# An antibody Fv against the loops of FlbD

An aspartate, set just after a proline in a surface loop, was the most distinctive residue of this site on the flagellar protein FlbD from Actinomycetes. The structures and binding effects described here were predicted by a model, and experiments might show something different.

Target sequence: MILVTRLNGPAFALNPDLVERADCTPDTVITLVDGTKYVIAESVPEFIELVRTYRASLISAAQRMEPTPEPVFDDDPDSDSADVTNVVPLHRKER

Starting Fv: VH: EVQLVESGGGLVQPGGSLKLSCAASGFTFSDYNMNWVRQAPGKGLEWVARILLEALDSDTYYADSVKDRFTISRDDSKNTAYLQMNNLKTEDTAVYYCARDDFESGNYAAYWGQGTLVTVSS VL: QTVVTQEPSLTVSPGGTVTLTCGSSTGAITENNSVNWVQQKPGQAPRGLIGSTTIRVSGTPARFSGSLLGGKAALTLSGVQPEDEAEYYCLLRDPADMVFGGGTKLTVL

Modelled complex:
């Protein structure tokens, strides 16, 4: 959900996944996939940035929630290796 | 070509009412937003009211100076916009223009009529 | 109470270059403000020149260009002609209101 502002009114939450397009006519008109239209105070570039920031924030939040696949989390009790030479530094693993 | 013709101006006393018309031709009227803009004698331009195209439910917007006294409307079957002006004041004396926007350039007031004079005087 | 500020008057010689500016009391003008320019010649109705800060309305001569300049909008006339003598208004939206500047009277001498 992103927060957008009606021209005369309060802000409201908009689901950007339901947006078909945004037009400048010269007002910013948001057309939903069902044909519903809203006129908002934000410009088309501002709207694009709101959507981009929202989607970026979801990706960032999801990455913080993922269990790390790094060996630093291989403290599982069933690791019987007595090999203390196995260095498990905090190394970065690419996907 | 785009033509806008305002009418209905005249002399009216303070507290009176007047209805302006803007007859449009040369374009599909229902597809465009319309504005009223006024110019007091020897002064600059002042936006008065805006009405959105039919597909946007003809939503209306007003300058604070005219809010609750003026009503913009449109009749797309007659290709005409209107400005109903109530409780007129001497400071409402101006030439009143209607203006159409232009979505390709993004200009809110690209095409203008020649205006109609409204004089509010005792 | 947005106030839109323009130079009251400017003078330019025929063939010269002049830049008109448009500032807002609410802050720097950015690409998100969609500035419009309107021309009014003496005794005539206005006409639109520029929309979306930089885009000419159909019929606007190429010598007119719009831009952003240091937190203001600018209208630049290059190769000014005698018929460019007019009053020039900028127009901003805020957010539902449409606000004209006070206008710049351009004199071509």

Numbering ran sequentially along each chain, and residues given without a chain are the target's. Each step was made on the best design so far, the template, and compared with it.

## Around the target's Asp27

In the first step, light-chain Arg93Leu reduced predicted binding. This CDR-L3 arginine had formed a salt bridge with Asp27, hydrogen-bonded to the Ala41 backbone and rested against Leu7. Leucine could supply neither polar interaction, which may explain why the variant could not be placed reliably on the target.

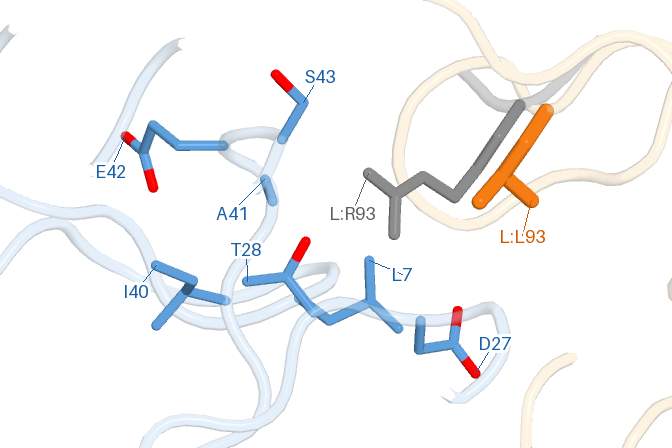
Light-chain Arg93Leu, with the old side chain gray, the new one orange and target residues, including Leu7, Asp27 and Ala41, blue. The close-ups each come from a single predicted structure, whose polar contacts are dashed; the discussion ignores those that don't recur across predictions.

Heavy-chain Arg50Ser was predicted to be harmful. The arginine, in CDR-H2, had also paired with Asp27, and serine was presumably too short and lacked the charge to replace it. No dependable binding arrangement emerged.

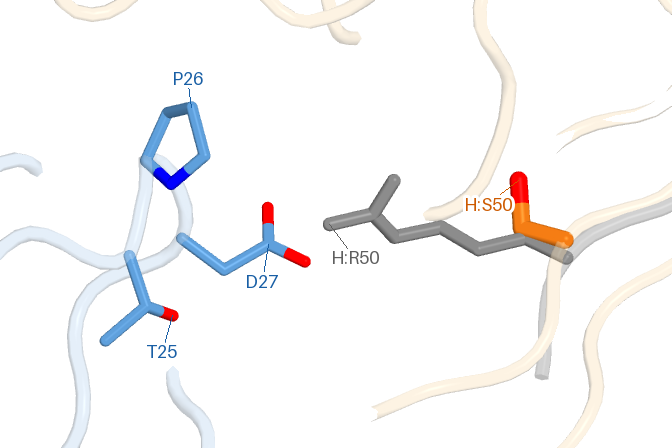
Heavy-chain Arg50Ser beside the target's Thr25, Pro26 and Asp27.

## CDR-H3 and the surrounding loops

Heavy-chain Asn107Ser left predicted binding unchanged. Both side chains only grazed Pro26, and the starting design remained the template.

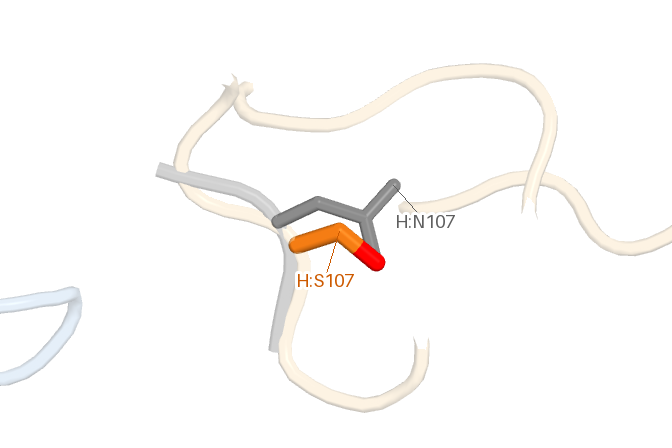
Heavy-chain Asn107Ser, with no target residue near enough to draw.

With heavy-chain Phe103His/Gly106Gln, predicted affinity increased greatly, and this variant became the template. Histidine lay against Thr25 as phenylalanine had, while glutamine reached Cys24 from a position where glycine had merely brushed Pro26. Heavy-chain Tyr108 moved its hydrogen bond from the Pro26 backbone to Asp27, and light-chain Arg93 lost its Asp27 and Leu7 contacts but kept its bond to Ala41. Fuller coverage of the target's 24–27 stretch plausibly helped, though neither change was tested alone.

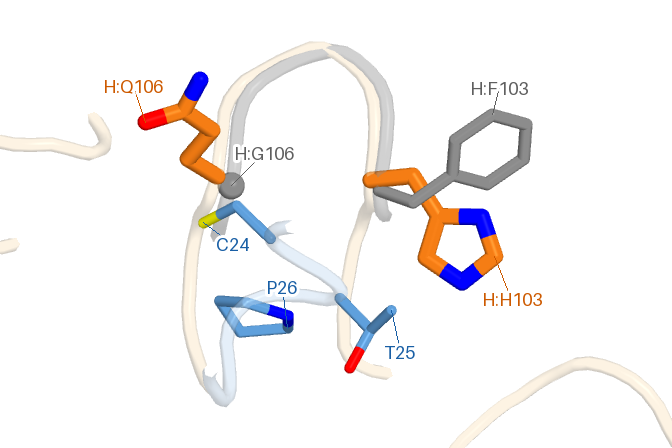
Heavy-chain Phe103His/Gly106Gln with the target's Cys24, Thr25 and Pro26.

Combining heavy-chain Arg50Gln with light-chain Asn32Ser sharply reduced predicted binding. Neutral glutamine could not maintain the Asp27 salt bridge, and the CDR-L1 asparagine had hydrogen-bonded to Ser43 and leaned on Glu46. The modelled complex was too uncertain to interpret, and either change could have contributed.

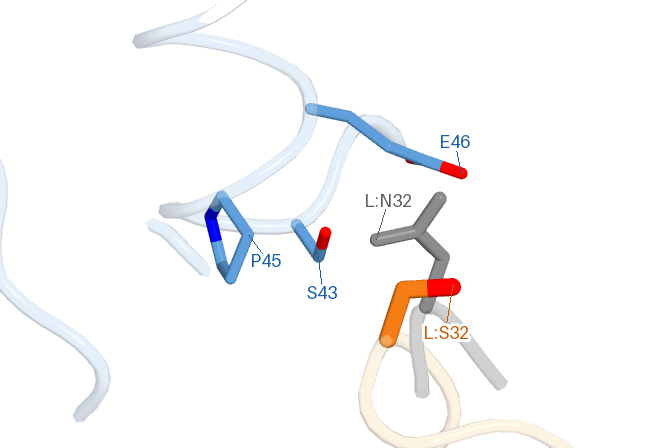
Light-chain Asn32Ser near the target's Ser43, Pro45 and Glu46.

Heavy-chain Asn107Ala was predicted to be harmless, but brought no gain and was not kept. Alanine stayed at the fringe of Pro26, as serine had, and the contacts that shifted elsewhere had no evident net effect.

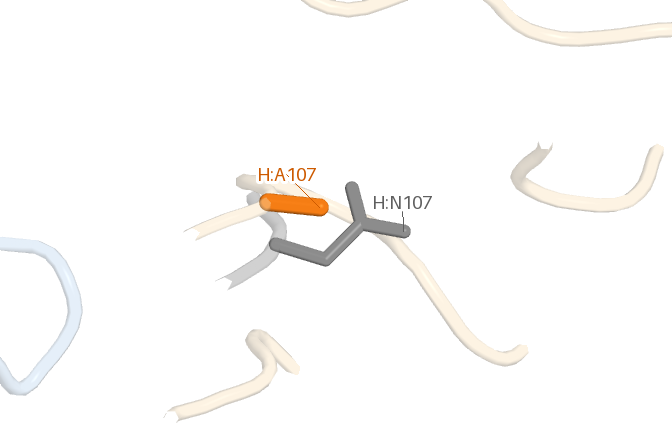
Heavy-chain Asn107Ala, with no target residue within drawing range.

After heavy-chain His103Asn, predicted affinity held steady, and the template kept its histidine. Asparagine still sat against Thr25, suggesting that this contact did not require a ring.

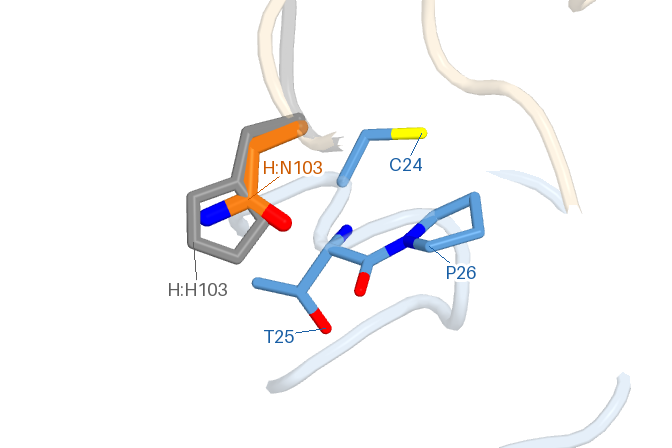
Heavy-chain His103Asn alongside the target's Cys24, Thr25 and Pro26.

Heavy-chain Tyr108Ala was expected to reduce affinity. The tyrosine had covered Pro26 and Asp27 and hydrogen-bonded to the latter, whereas alanine scarcely reached the proline. Aromatic rings pack well against proline, so the lost surface probably mattered. Light-chain Arg93 left Ala41 and regained its Asp27 salt bridge, which evidently did not compensate.

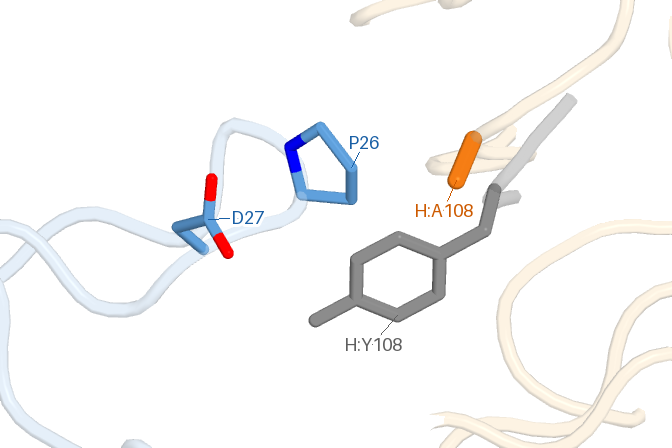
Heavy-chain Tyr108Ala with the target's Pro26 and Asp27.

The next step joined heavy-chain Asp101Ser to light-chain Ala96Gly, and predicted affinity decreased. Serine preserved the contact with Pro26 while removing a negative charge close to Asp27, seemingly a favorable exchange. Glycine gave up alanine's packing against Leu7 for a backbone hydrogen bond to Asn8, and light-chain Asn32 switched its bond from Ser43 to Glu46. Lost nonpolar contact or a looser CDR-L3 may have been responsible, but the contacts did not settle it.

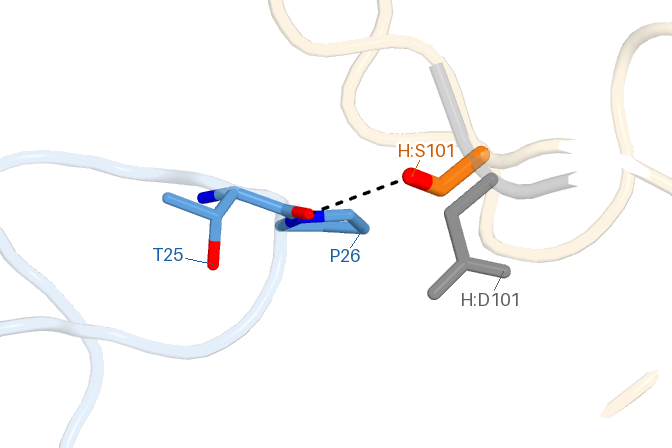
Heavy-chain Asp101Ser beside the target's Thr25 and Pro26.

Heavy-chain Asp101Lys together with light-chain Arg93Asp was predicted to be very harmful. No trustworthy complex was obtained. Judging from the template, lysine may have crowded Pro26, while the new aspartate could not donate a hydrogen bond to the Ala41 backbone and may have repelled Asp27.

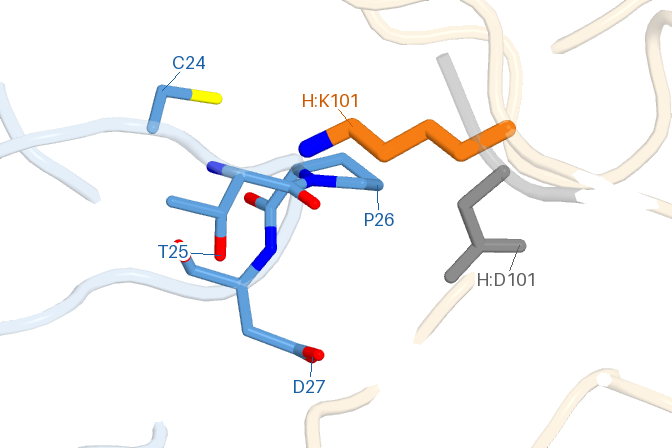
Heavy-chain Asp101Lys, laid onto the template's pose, with the target's Cys24 through Asp27.

Heavy-chain Arg50Ala lowered predicted affinity steeply. The Asp27 salt bridge was no longer possible, and the Fv's placement became uncertain, as in every variant lacking this arginine. That pattern suggested that the charge pair anchored the interface.

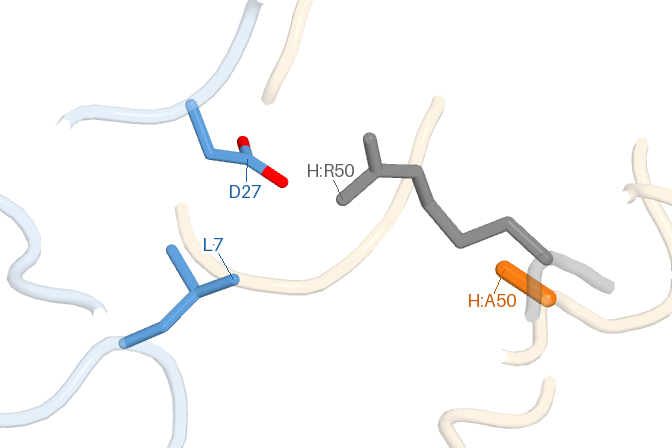
Heavy-chain Arg50Ala with the target's Leu7 and Asp27.

## The target's N-terminal loop and Lys37

Heavy-chain Ala55Asp with light-chain Pro95Arg improved predicted binding, and both changes entered the template. Aspartate settled against Lys37, which alanine had hardly reached, offering a complementary charge although no salt bridge was seen. Where proline had only skimmed Leu7, arginine hydrogen-bonded to the backbone of Arg6, Leu7 and Gly9, a natural role for a long side chain rich in donors. Light-chain Ala96 also gained a backbone-to-backbone bond with Leu7. The contacts changed most around CDR-L3, but the credit belonged to the pair.

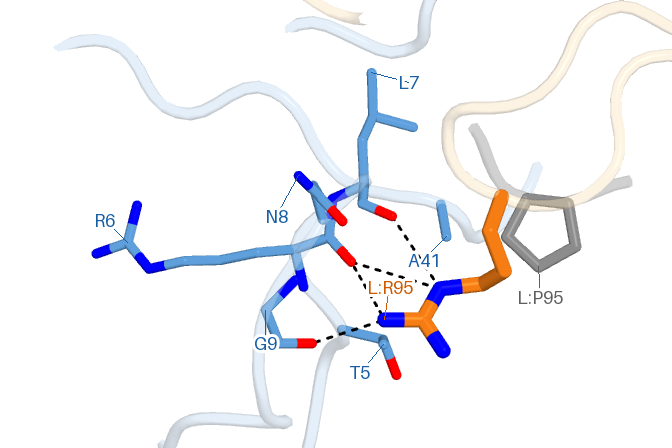
Light-chain Pro95Arg with the target's Thr5 through Gly9 and Ala41.

## CDR-H3 over Cys24 and Pro26

With heavy-chain Tyr108Gly, predicted binding was greatly reduced. The packing over Pro26 and the bond to Asp27 disappeared, and neighbors loosened too: heavy-chain His103 lost its packing against Thr25, and heavy-chain Gln106 against Pro26. Beyond removing the ring, glycine may have made the whole loop more mobile.

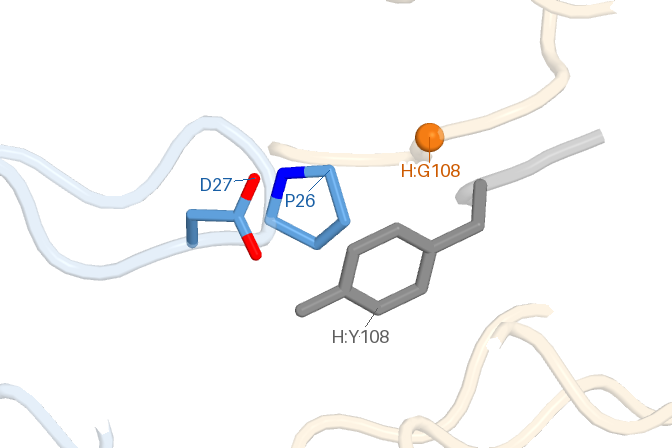
Heavy-chain Tyr108Gly beside the target's Pro26 and Asp27.

Heavy-chain His103Gln/Gly106Trp, as counted from the original glycine, or His103Gln/Gln106Trp on the template, decreased predicted affinity. Tryptophan retained the packing against Cys24 and Pro26 and added a bond to the Cys24 backbone, but the new glutamine made little contact with Thr25. Heavy-chain Tyr108 lost its bond to Asp27, heavy-chain Asp55 its packing with Lys37, and light-chain Arg95 its bond to Leu7. The local gain apparently came at a wider cost.

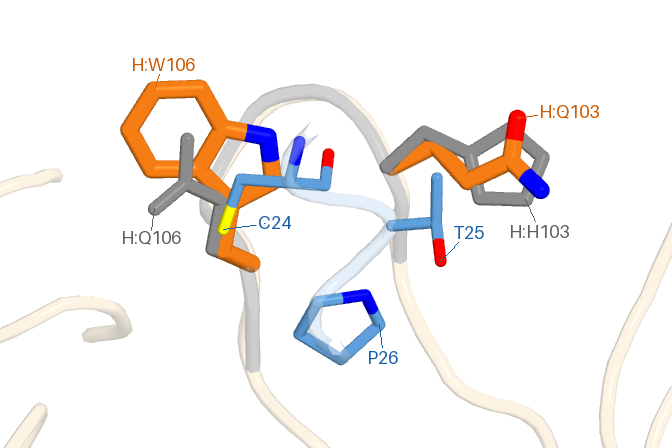
Heavy-chain His103Gln/Gln106Trp with the target's Cys24, Thr25 and Pro26.

## CDR-H2 and the light-chain loops

Heavy-chain Leu53Ser was expected to enhance affinity and was carried forward. Neither side chain touched the target consistently, and the only gain was remote, between light-chain Arg95 and Thr5. Serine may have suited the shape or exposure of CDR-H2, but the contacts offered no direct explanation.

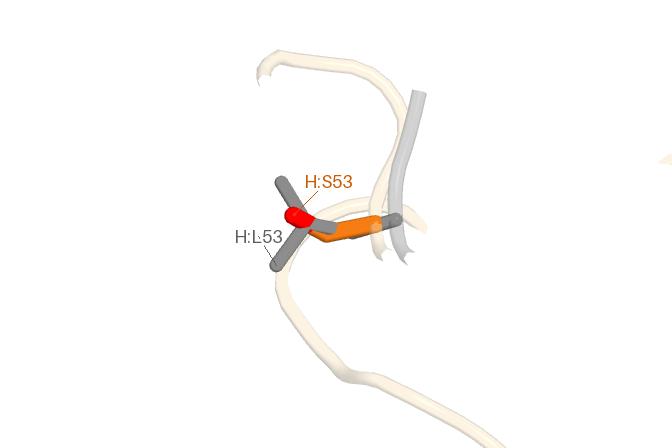
Heavy-chain Leu53Ser, with no target residue close enough to show.

Light-chain Asn32Leu/Arg95Gln was predicted to be harmful. Leucine bonded to Ser43 through its backbone and lay against the helical Pro45 and Glu46. Glutamine, shorter than arginine and uncharged, lost the bonds to the Arg6, Leu7 and Gly9 backbone and the contact with Thr5, while heavy-chain Tyr108 lost its bond to Asp27. These losses offered a plausible explanation, although the two changes were not separated.

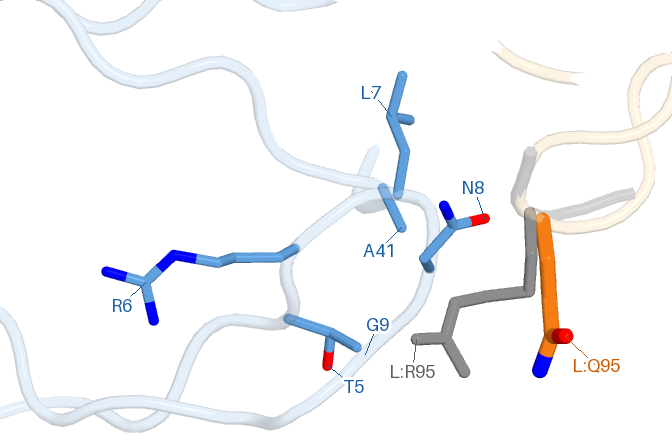
Light-chain Arg95Gln with the target's Thr5 through Gly9 and Ala41.

## The whole interface

The best design carried heavy-chain Leu53Ser/Ala55Asp/Phe103His/Gly106Gln and light-chain Pro95Arg. Its interface was modelled with confidence, and its predicted binding was much improved over the start.

Final Fv: VH: EVQLVESGGGLVQPGGSLKLSCAASGFTFSDYNMNWVRQAPGKGLEWVARILSEDLDSDTYYADSVKDRFTISRDDSKNTAYLQMNNLKTEDTAVYYCARDDHESQNYAAYWGQGTLVTVSS VL: QTVVTQEPSLTVSPGGTVTLTCGSSTGAITENNSVNWVQQKPGQAPRGLIGSTTIRVSGTPARFSGSLLGGKAALTLSGVQPEDEAEYYCLLRDRADMVFGGGTKLTVL

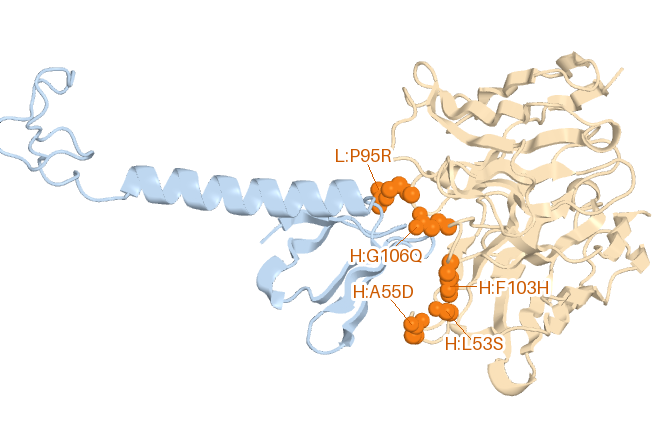
The final complex, with the target pale blue, the Fv pale orange and side chains differing from the start as orange spheres.

The predictions favored a binder built around Pro26 and Asp27, with heavy-chain Arg50 supplying a positive charge and heavy-chain Tyr108 a ring and a hydrogen bond. Beside them, they favored moderately sized polar side chains: histidine or asparagine at heavy-chain 103 against Thr25, and glutamine at heavy-chain 106 against Cys24. Long hydrogen-bond donors suited the target's backbone, with light-chain Arg93 at Ala41 and light-chain Arg95 at the N-terminal loop, the latter introduced together with heavy-chain Asp55 by Lys37. Serine was preferred to leucine at heavy-chain 53, while heavy-chain 107 tolerated both small replacements. Heavy-chain Leu56 and Tyr61 provided further packing but were never varied.

The predictions disfavored removing the arginines at heavy-chain 50 or light-chain 93, or stripping the ring from heavy-chain 108. On the evidence of paired changes only, they also argued against charge reversals near Asp27, tryptophan at heavy-chain 106 and a shorter, neutral side chain at light-chain 95.